# Substitutions in a nanobody designed against DNA-3-methyladenine glycosylase II

## The starting design

The starting design was a 117-residue nanobody (VHH), modelled against a partly helical, partly looped surface of bacterial DNA-3-methyladenine glycosylase II, a DNA repair enzyme. Every structure and every effect on binding described here was predicted by computation, not measured.

Target sequence: MKPKYWDKATKELSLKDPILKKIISRHINKYLVPSNDPFNTLVNSIIGQQISTHAAKSIKTKLEKLTKIDAKGILSKKSDELRKCGLSNMKVNYLVNISERVENKMTDFNHISNLEDEEAKNELMKIKGIGPWTAEMFLIFYLSRPNILPKGDVGIINSLINLYGEKNKDSINFENFFIKWSPWNSVASWFLWRNIDDTDVSY

Starting nanobody sequence: EVQLVESGGGLVQPGGSLRLSCAASGGTLSKYITGWFRQAPGKEREFVAAIRWSTLNTAYADSVKGRFTISADNSKNTAYLQMNSLKPEDTAVYYCAKLDDYGNEDWGQGTLVTVSS

Predicted structure:
Amino acid sequence: MKPKYWDKATKELSLKDPILKKIISRHINKYLVPSNDPFNTLVNSIIGQQISTHAAKSIKTKLEKLTKIDAKGILSKKSDELRKCGLSNMKVNYLVNISERVENKMTDFNHISNLEDEEAKNELMKIKGIGPWTAEMFLIFYLSRPNILPKGDVGIINSLINLYGEKNKDSINFENFFIKWSPWNSVASWFLWRNIDDTDVSY
Amino acid sequence: EVQLVESGGGLVQPGGSLRLSCAASGGTLSKYITGWFRQAPGKEREFVAAIRWSTLNTAYADSVKGRFTISADNSKNTAYLQMNSLKPEDTAVYYCAKLDDYGNEDWGQGTLVTVSS
């Protein structure tokens, strides 16, 4: 379902930021639909690390044909079978590790959902293969947390350089954007991603 | 719900100074961003300055950089906006707001600042 804060967030961001106003106006009636499946959300994020959305979708489709996307399903397959879906050796290891942690009750998604943003991020990052970016995807796409700014995301970095006139990655003052867009940084991030994915935008 | 009360507005000559206060009751500010916004007659509300309490980092609108300073006093649950080198263009009702990470916003009632020769 659409996040309850979505319409308020888009209105406020449009008043705060002319670039976001333009992007939002081109995506009327578009919104984030949160995942209902925390394990599948992490699998999607692990698959998507450092590759295109198209490549990630191809891998995910092959993985879904191979097994049900849950901890038991992943653990029931040999590493070679998982690799044949297009997963790197490292991503296979990450998927097996998270699956083991879920089966051994070392990862409790309900507990994580009750934590504040920074604590939830830190708890997720105890899992091998989950860095800040993957934890932030979980907070945005599963937990629907409204105020997450993924500082390591290539799409966000490129958007700040190309749309907001930042010189390069190292010159970006993320705290200024975080404060300006608060409390709707997840919504701002989502529209920046939508702008990249949905258009023939020339810079 | 936190209640916010702005004070310190008034009439000042161009080049003068004022300090606005935003006192909070009913909660603590330590997890939040406190922002100052202003609205001149017939115009939309615009961002002025904000401070993130956990880091004490600040952001400013370009029109006020170097002239305005936002600060925070945790012991008084109060944020301040020191406004120096005021210009007639700074005339507006100034609002403070408390923003959390979950989309909750609390706004004060506003305090009028008039910069006039």
């Amino acid at each position: 379902m659409k996040p309850k804060y979505w319409d308020k967030a888009t209105k406020e961001l449009s008043l705060k930021d002319p670039i976001l106003k333009k992007i939002i106006s081109r995506h009327i009636n578009k919104y984030l639909v949160p995942s209902n499946d925390p394990f599948n959300t992490l699998v999607n994020s692990i698959i998507g690390q450092q590759i295109s959305t198209h490549a990630a979708k191809s891998i995910k489709t092959k993985l879904e044909k191979l097994t049900k996307i849950d901890a038991k399903g992943i653990l029931s397959k040999k590493s070679d079978e998982l690799r044949k879906c297009g997963l790197s050796n490292m991503k296979v290891n990450y998927l097996v590790n998270i699956s083991e942690r879920v089966e051994n009750k070392m990862t409790d998604f309900n507990h994580i959902s009750n934590l504040e943003d920074e604590e939830a991020k830190n708890e997720l990052m105890k899992i091998k293969g989950i860095g800040p970016w993957t934890a932030e995807m979980f907070l945005i796409f599963y937990l629907s947390r409204p105020n997450i700014l993924p500082k390591g995301d290539v799409g966000i970095i490129n958007s700040l350089i190309n749309l907001y006139g930042e010189k390069n990655k190292d010159s970006i003052n993320f705290e200024n954007f975080f404060i300006k867009w608060s409390p709707w940084n997840s919504v701002a991030s989502w529209f920046l991603w939508r702008n990249i994915d949905d258009t023939d935008v020339s810079y | 719900e936190v209640q916010l009360v702005e004070s310190g507005g008034g009439l000042v000559q161009p080049g003068g100074s004022l300090r606005l206060s935003c006192a909070a009751s009913g909660g603590t500010l330590s997890k939040y961003i406190t922002g100052w916004f202003r609205q001149a007659p017939g115009k939309e509300r615009e961002f002025v300055a904000a401070i993130r309490w956990s880091t004490l980092n600040t952001a400013y609108a370009d029109s006020v950089k170097g002239r305005f300073t936002i600060s925070a006093d945790n012991s008084k649950n109060t944020a301040y906006l020191q406004m120096n080198s005021l210009k007639p263009e700074d005339t507006a009702v100034y609002y403070c707001a408390k923003l959390d990470d979950y989309g909750n916003e609390d706004w004060g009632q506003g305090t009028l600042v008039t910069v006039s020769s």

Residues are numbered sequentially along each chain, without an antibody numbering scheme.

The nanobody's CDR2 lay against a target helix. Its R52 formed a salt bridge with target E175 and rested on F178 and I179. Binder T55 hydrogen-bonded to E175, N57 leaned on the same glutamate, and A59 sat against target N176 and I179. From CDR1, I33 also met target F178 and I179.

CDR3 faced the target's loops, with L99 against target S182 and E105 against target P183. Binder D101 hydrogen-bonded to target N147. Both D101 and E105 lay near target acids, D117 and E12 respectively. In the framework, E44 touched target L15.

Each design was made from the running best, initially this starting sequence, and compared with it.

## Y102F + E105F

The design carrying Y102F + E105F was predicted to bind far worse and was set aside. In CDR3, Y102 had only grazed target E116, D117, R145 and P146, while E105 had lain against target P183, near E12. The substitutions removed a hydroxyl and a negative charge, leaving two phenylalanines. The variant could not be placed reliably on the target, and neither substitution could be blamed individually.

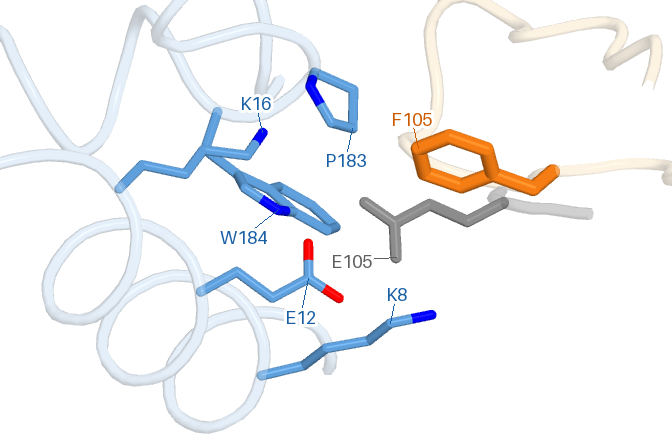
E105F beside target K8, E12, K16, P183 and W184, with the old side chain in gray, the new one in orange and target residues in blue. Only one of the repeated predictions is pictured each time, with dashes for its possible hydrogen bonds; the text goes by what most predictions agree on, which may be fewer bonds.

## G103Y

G103Y ranked far lower than the running best. The CDR3 glycine had made only glancing contact with target K8, P146, P183 and W184, and with tyrosine there no dependable pose emerged. Light contact need not mean spare room: the ring may have crowded these residues, or the loop may have needed the backbone freedom of glycine.

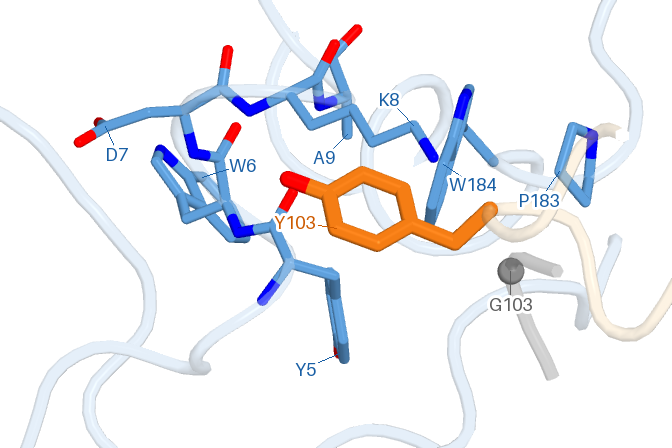
G103Y laid onto the earlier design's pose, among target Y5, W6, D7, K8, A9, P183 and W184.

## A59Q

A59Q produced a large predicted loss. The methyl group of this CDR2 alanine had fitted against target N176 and I179, whereas the glutamine variant had no well-defined placement. An alanine pressed against a helix plausibly left too little space for a larger side chain.

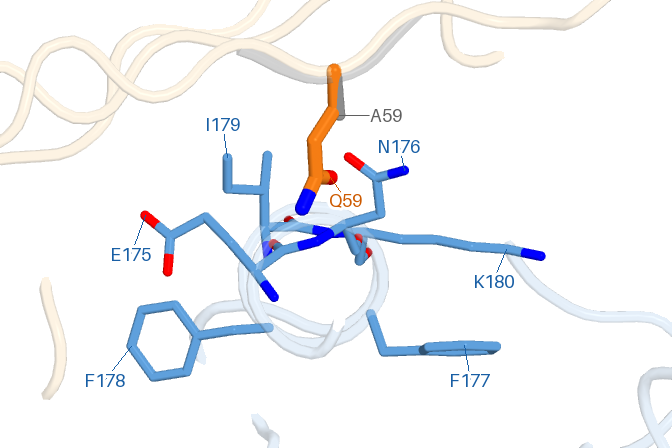
A59Q laid onto the earlier design's pose, beside target residues E175 to K180.

## K31Y

K31Y, in CDR1, was expected to hurt binding severely. The lysine had held no consistent contact with the target, yet replacing it with an aromatic residue left the pose uncertain. The contacts did not explain this result.

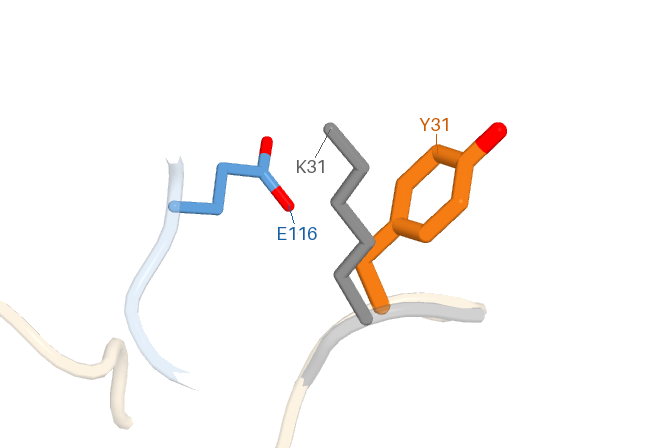
K31Y laid onto the earlier design's pose, with target E116.

## N57S + D101F

Together, N57S + D101F were predicted to diminish binding sharply. In CDR2, N57 had leaned on target E175, and in CDR3, D101 had hydrogen-bonded to target N147 while lying near the like-charged D117. Phenylalanine removed that charge but could not supply the hydrogen bond. This may have contributed to the lack of a credible pose, although the serine's share was unknown. The starting design remained the running best.

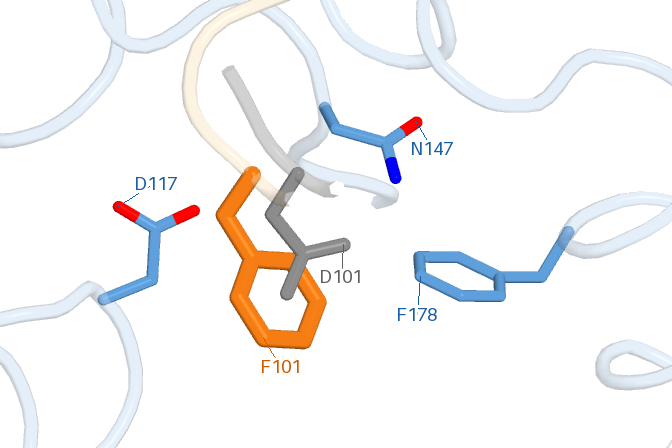
D101F with target D117, N147 and F178.

## N57G

N57G was predicted to bind better and became the running best. Where the asparagine had rested on target E175, glycine only brushed E175 and I179. Binder T55 now lay against E175 as well as hydrogen-bonding to it, while L99 drew away from target S182. Removing the side chain may have let CDR2 settle more comfortably around the glutamate, so giving up a contact was not necessarily a cost.

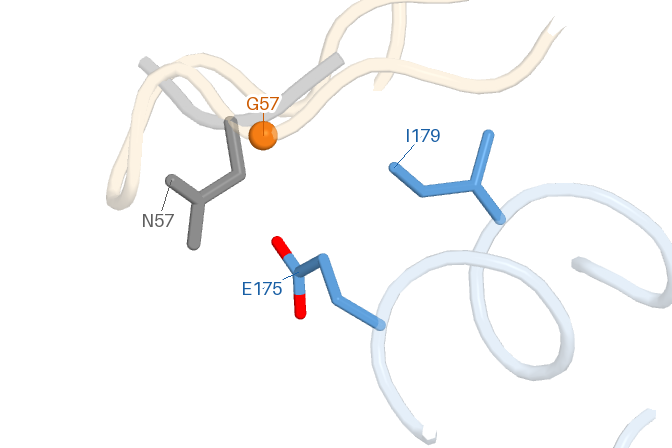
N57G with target E175 and I179.

## T55D

With T55D, the design ranked far lower. Threonine had offered target E175 both a hydrogen bond and a close-fitting surface. An aspartate side chain ordinarily cannot donate that bond, and it would bring a negative charge up to the glutamate. Either effect could explain why no trustworthy pose was found.

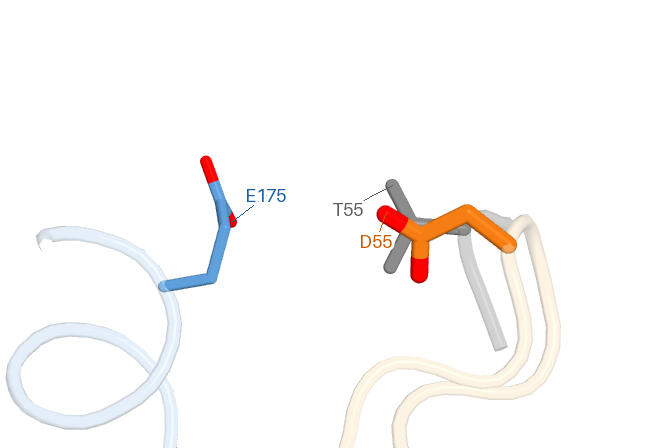
T55D with target E175.

## D101L + E105L

A large predicted loss followed D101L + E105L. In the running best, both CDR3 acids had polar partners despite their like-charged neighbours: D101 hydrogen-bonded to target N147, and E105 now formed a salt bridge with target K8. Leucine could make neither interaction, and the variant's position on the target was unresolved. Those partners may have mattered more than the nearby repulsion, but the two substitutions were not separated.

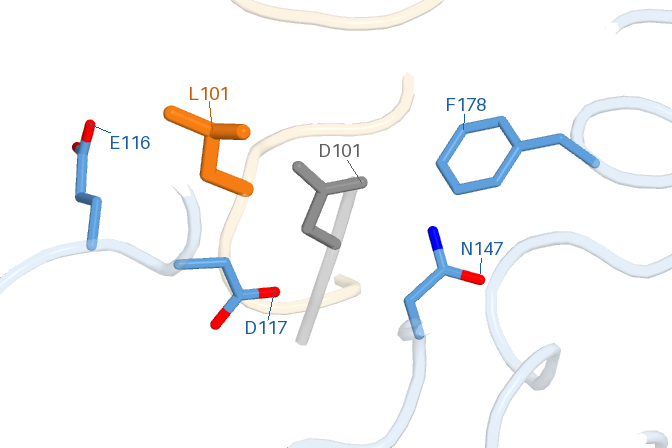
D101L with target E116, D117, N147 and F178.

## T55Y

T55Y was predicted to bind far worse. The threonine's hydrogen bond and close contact with target E175 gave way to a model with no secure pose. Tyrosine has a hydroxyl too, but holds it much farther from the backbone. Taken with T55D, this suggested that the position needed a short hydrogen-bond donor.

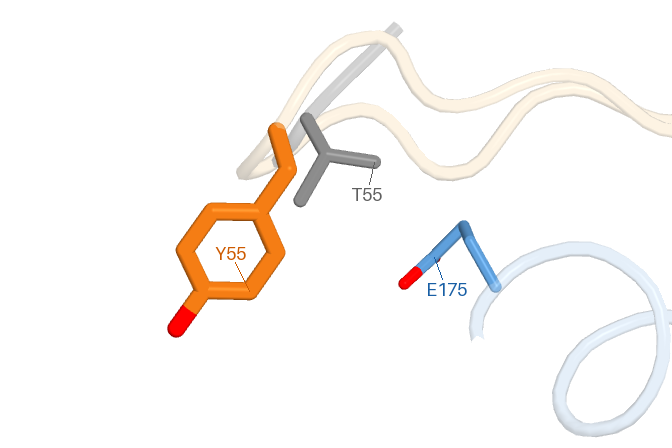
T55Y with target E175.

## L99F

L99F was expected to help binding and joined N57G in the running best. The CDR3 leucine had scarcely reached target S182, whereas phenylalanine lay against target P183. Aromatic rings often stack well on proline, which offered a plausible reason for the predicted gain. Elsewhere, binder Y102 came to rest on target R145, and a salt bridge that binder K31 had made with target E116 in the previous running best disappeared.

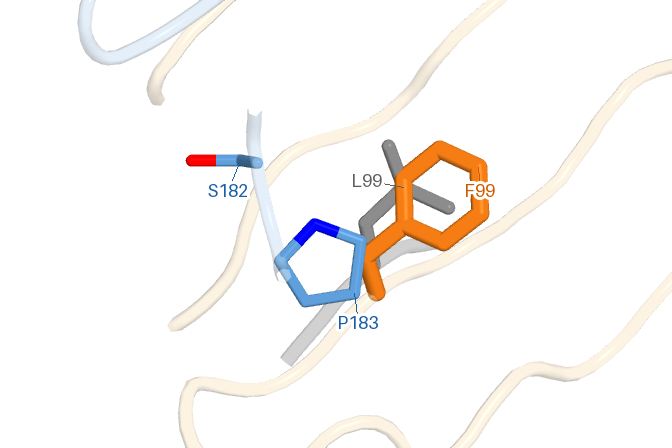
L99F with target S182 and P183.

## A50E + G103M

The pair A50E + G103M ranked far below the running best. In CDR2, A50 had been at the edge of contact with target I179, and G103 had skimmed target K8, P146, P183 and W184. The variant lacked a reliable pose. A charge beside the hydrophobic isoleucine could have been unfavorable, and added bulk at binder position 103 recalled G103Y, but either or both might have been responsible.

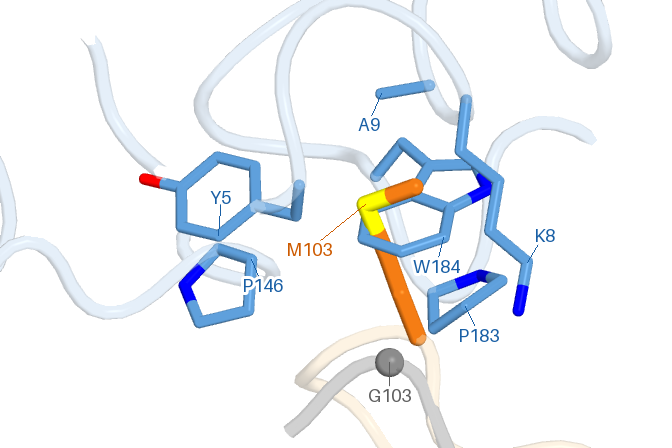
G103M laid onto the earlier design's pose, among target Y5, K8, A9, P146, P183 and W184.

## T28S + F99Y

T28S + F99Y was predicted to boost binding, and both substitutions were carried forward. Neither threonine nor serine at CDR1 position 28 held a steady target contact. At position 99, tyrosine kept the phenylalanine's contact with target P183 and also reached S182. Binder Y102 gained contact with target D117, while I33 lost contact with target F178. The broader reach of the tyrosine was the more obvious explanation, although it was not tested apart from T28S.

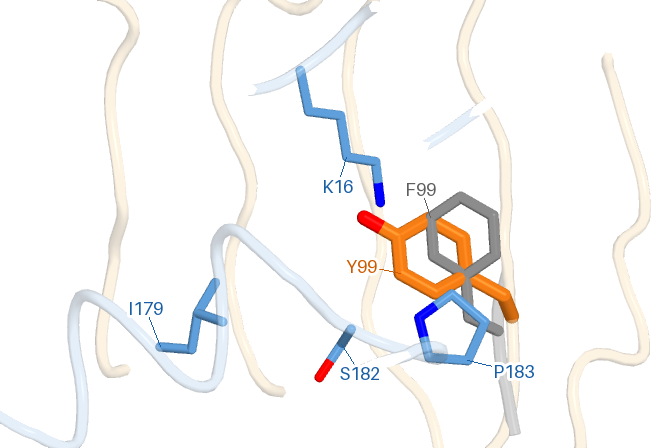
F99Y with target K16, I179, S182 and P183.

## D100M

For D100M, the predicted loss was large. The CDR3 aspartate had only grazed target P183, whereas methionine lay against target F178 and hydrogen-bonded through its backbone to target N147. Its neighbours, however, were rearranged. Binder D101 lost its own hydrogen bond to N147. Binder Y102 gave up both its contact with target D117 and a hydrogen bond to that residue's backbone, meeting target Y5 and W184 instead. The new contacts apparently did not compensate for the disturbed loop.

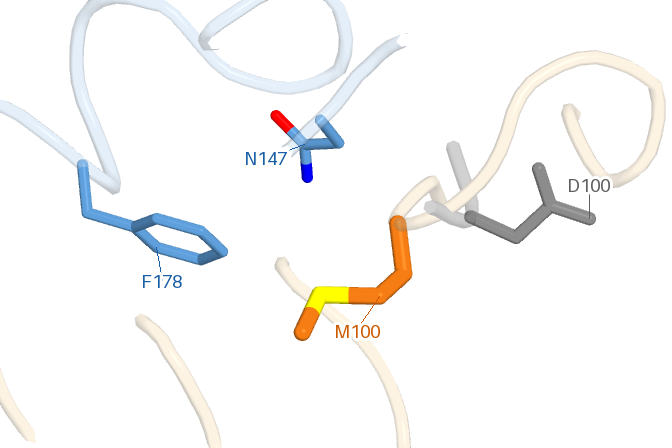
D100M with target N147 and F178.

## D101N

D101N left predicted binding about the same, and the running best kept its aspartate. Asparagine preserved the hydrogen bond to target N147 and removed the like-charge pairing with target D117. That repulsion therefore seemed to cost little. Alongside the paired designs containing D101F and D101L, the result suggested that a small hydrogen-bonding side chain mattered more here than charge.

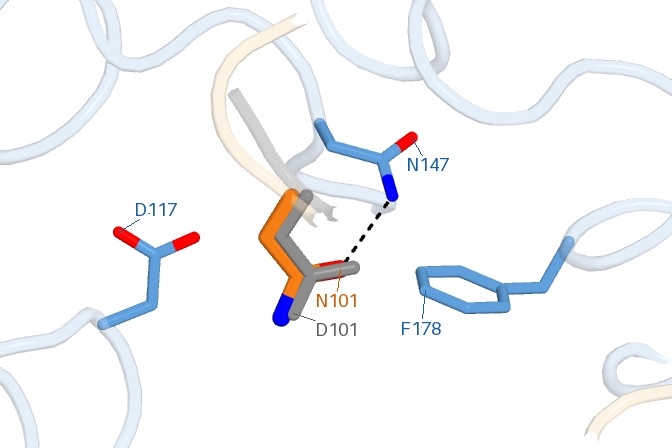
D101N with target D117, N147 and F178.

## Y99R

Y99R ranked about level with the running best and was not adopted. Arginine retained the tyrosine's contact with target P183, but not S182. It formed a salt bridge with target E12 while approaching the positive charges of target K8 and K16. In the framework, E44 gained a salt bridge with target K11, and F37 lost contact with target K16. These effects may have roughly cancelled, and an aromatic ring was evidently not the only way to cover the proline.

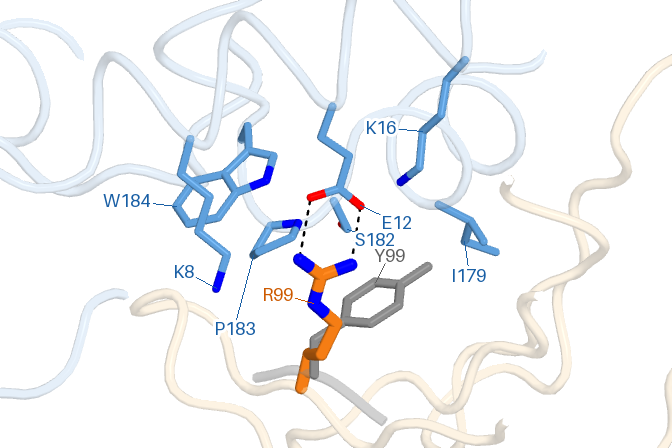
Y99R with target K8, E12, K16, I179, S182, P183 and W184.

## A59I + G103M

A59I + G103M was expected to hurt binding greatly. Binder A59 had nestled against target I179 and K180, and G103 had lightly touched target K8, P183 and W184. With both enlarged, no convincing pose was obtained. Their effects could not be separated, but the result agreed with the crowding inferred from A59Q and G103Y.

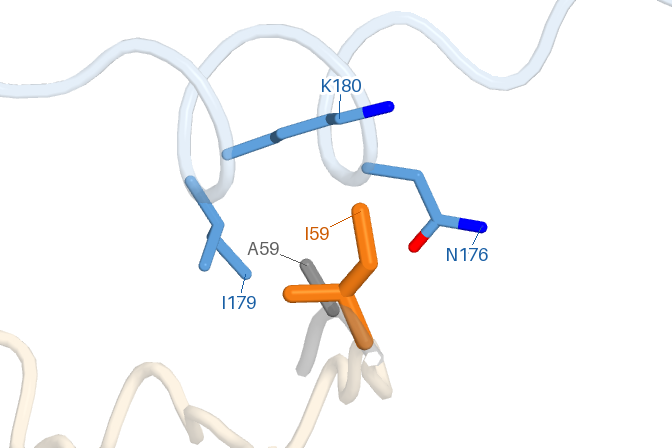
A59I with target N176, I179 and K180.

## The best design

The best design overall carried T28S + N57G + L99Y, the tyrosine having arrived by way of phenylalanine. It ranked far higher than the start, and its interface was predicted with confidence.

Final nanobody sequence: EVQLVESGGGLVQPGGSLRLSCAASGGSLSKYITGWFRQAPGKEREFVAAIRWSTLGTAYADSVKGRFTISADNSKNTAYLQMNSLKPEDTAVYYCAKYDDYGNEDWGQGTLVTVSS

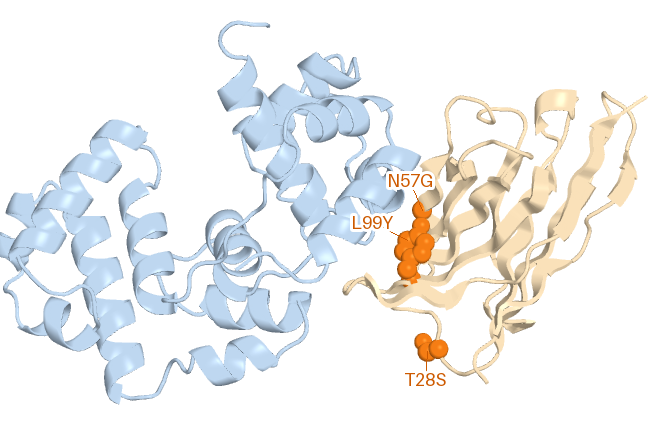
The whole final complex, with the target in pale blue, the binder in pale orange and the side chains that differ from the start as orange spheres.

## What the predictions favored against this target

Along the target helix from E175 to K180, the predictions favored a close fit. Target E175 took a salt bridge from binder R52 and a hydrogen bond from the short side chain of T55, with glycine preferred over asparagine at binder position 57. Binder I33, R52 and a small A59 covered target I179, and the backbone of T58 hydrogen-bonded to target N176. In the framework, F37 and F47 lay against target K16, and E44 against L15. Of these binder residues, I33, F37, E44, F47, R52 and T58 were never varied, so their roles rested on the modelled contacts alone.

In CDR3, the predictions favored a large side chain at position 99 that reached target P183, either aromatic or arginine. Position 101 suited aspartate or asparagine, hydrogen-bonded to target N147. Binder Y102 lay against target D117 and R145, and E105 paired with target K8, although these two were changed only in combinations.

The predictions argued against enlarging binder A59 or G103, placing an acid or a bulky ring at position 55, and introducing K31Y or D100M. Every design that replaced an acid of CDR3 with a hydrophobic residue ranked far lower, though most carried a second substitution. Added hydrophobic bulk was favored where it reached the target's proline and left the surrounding hydrogen bonds to E175 and N147 in place.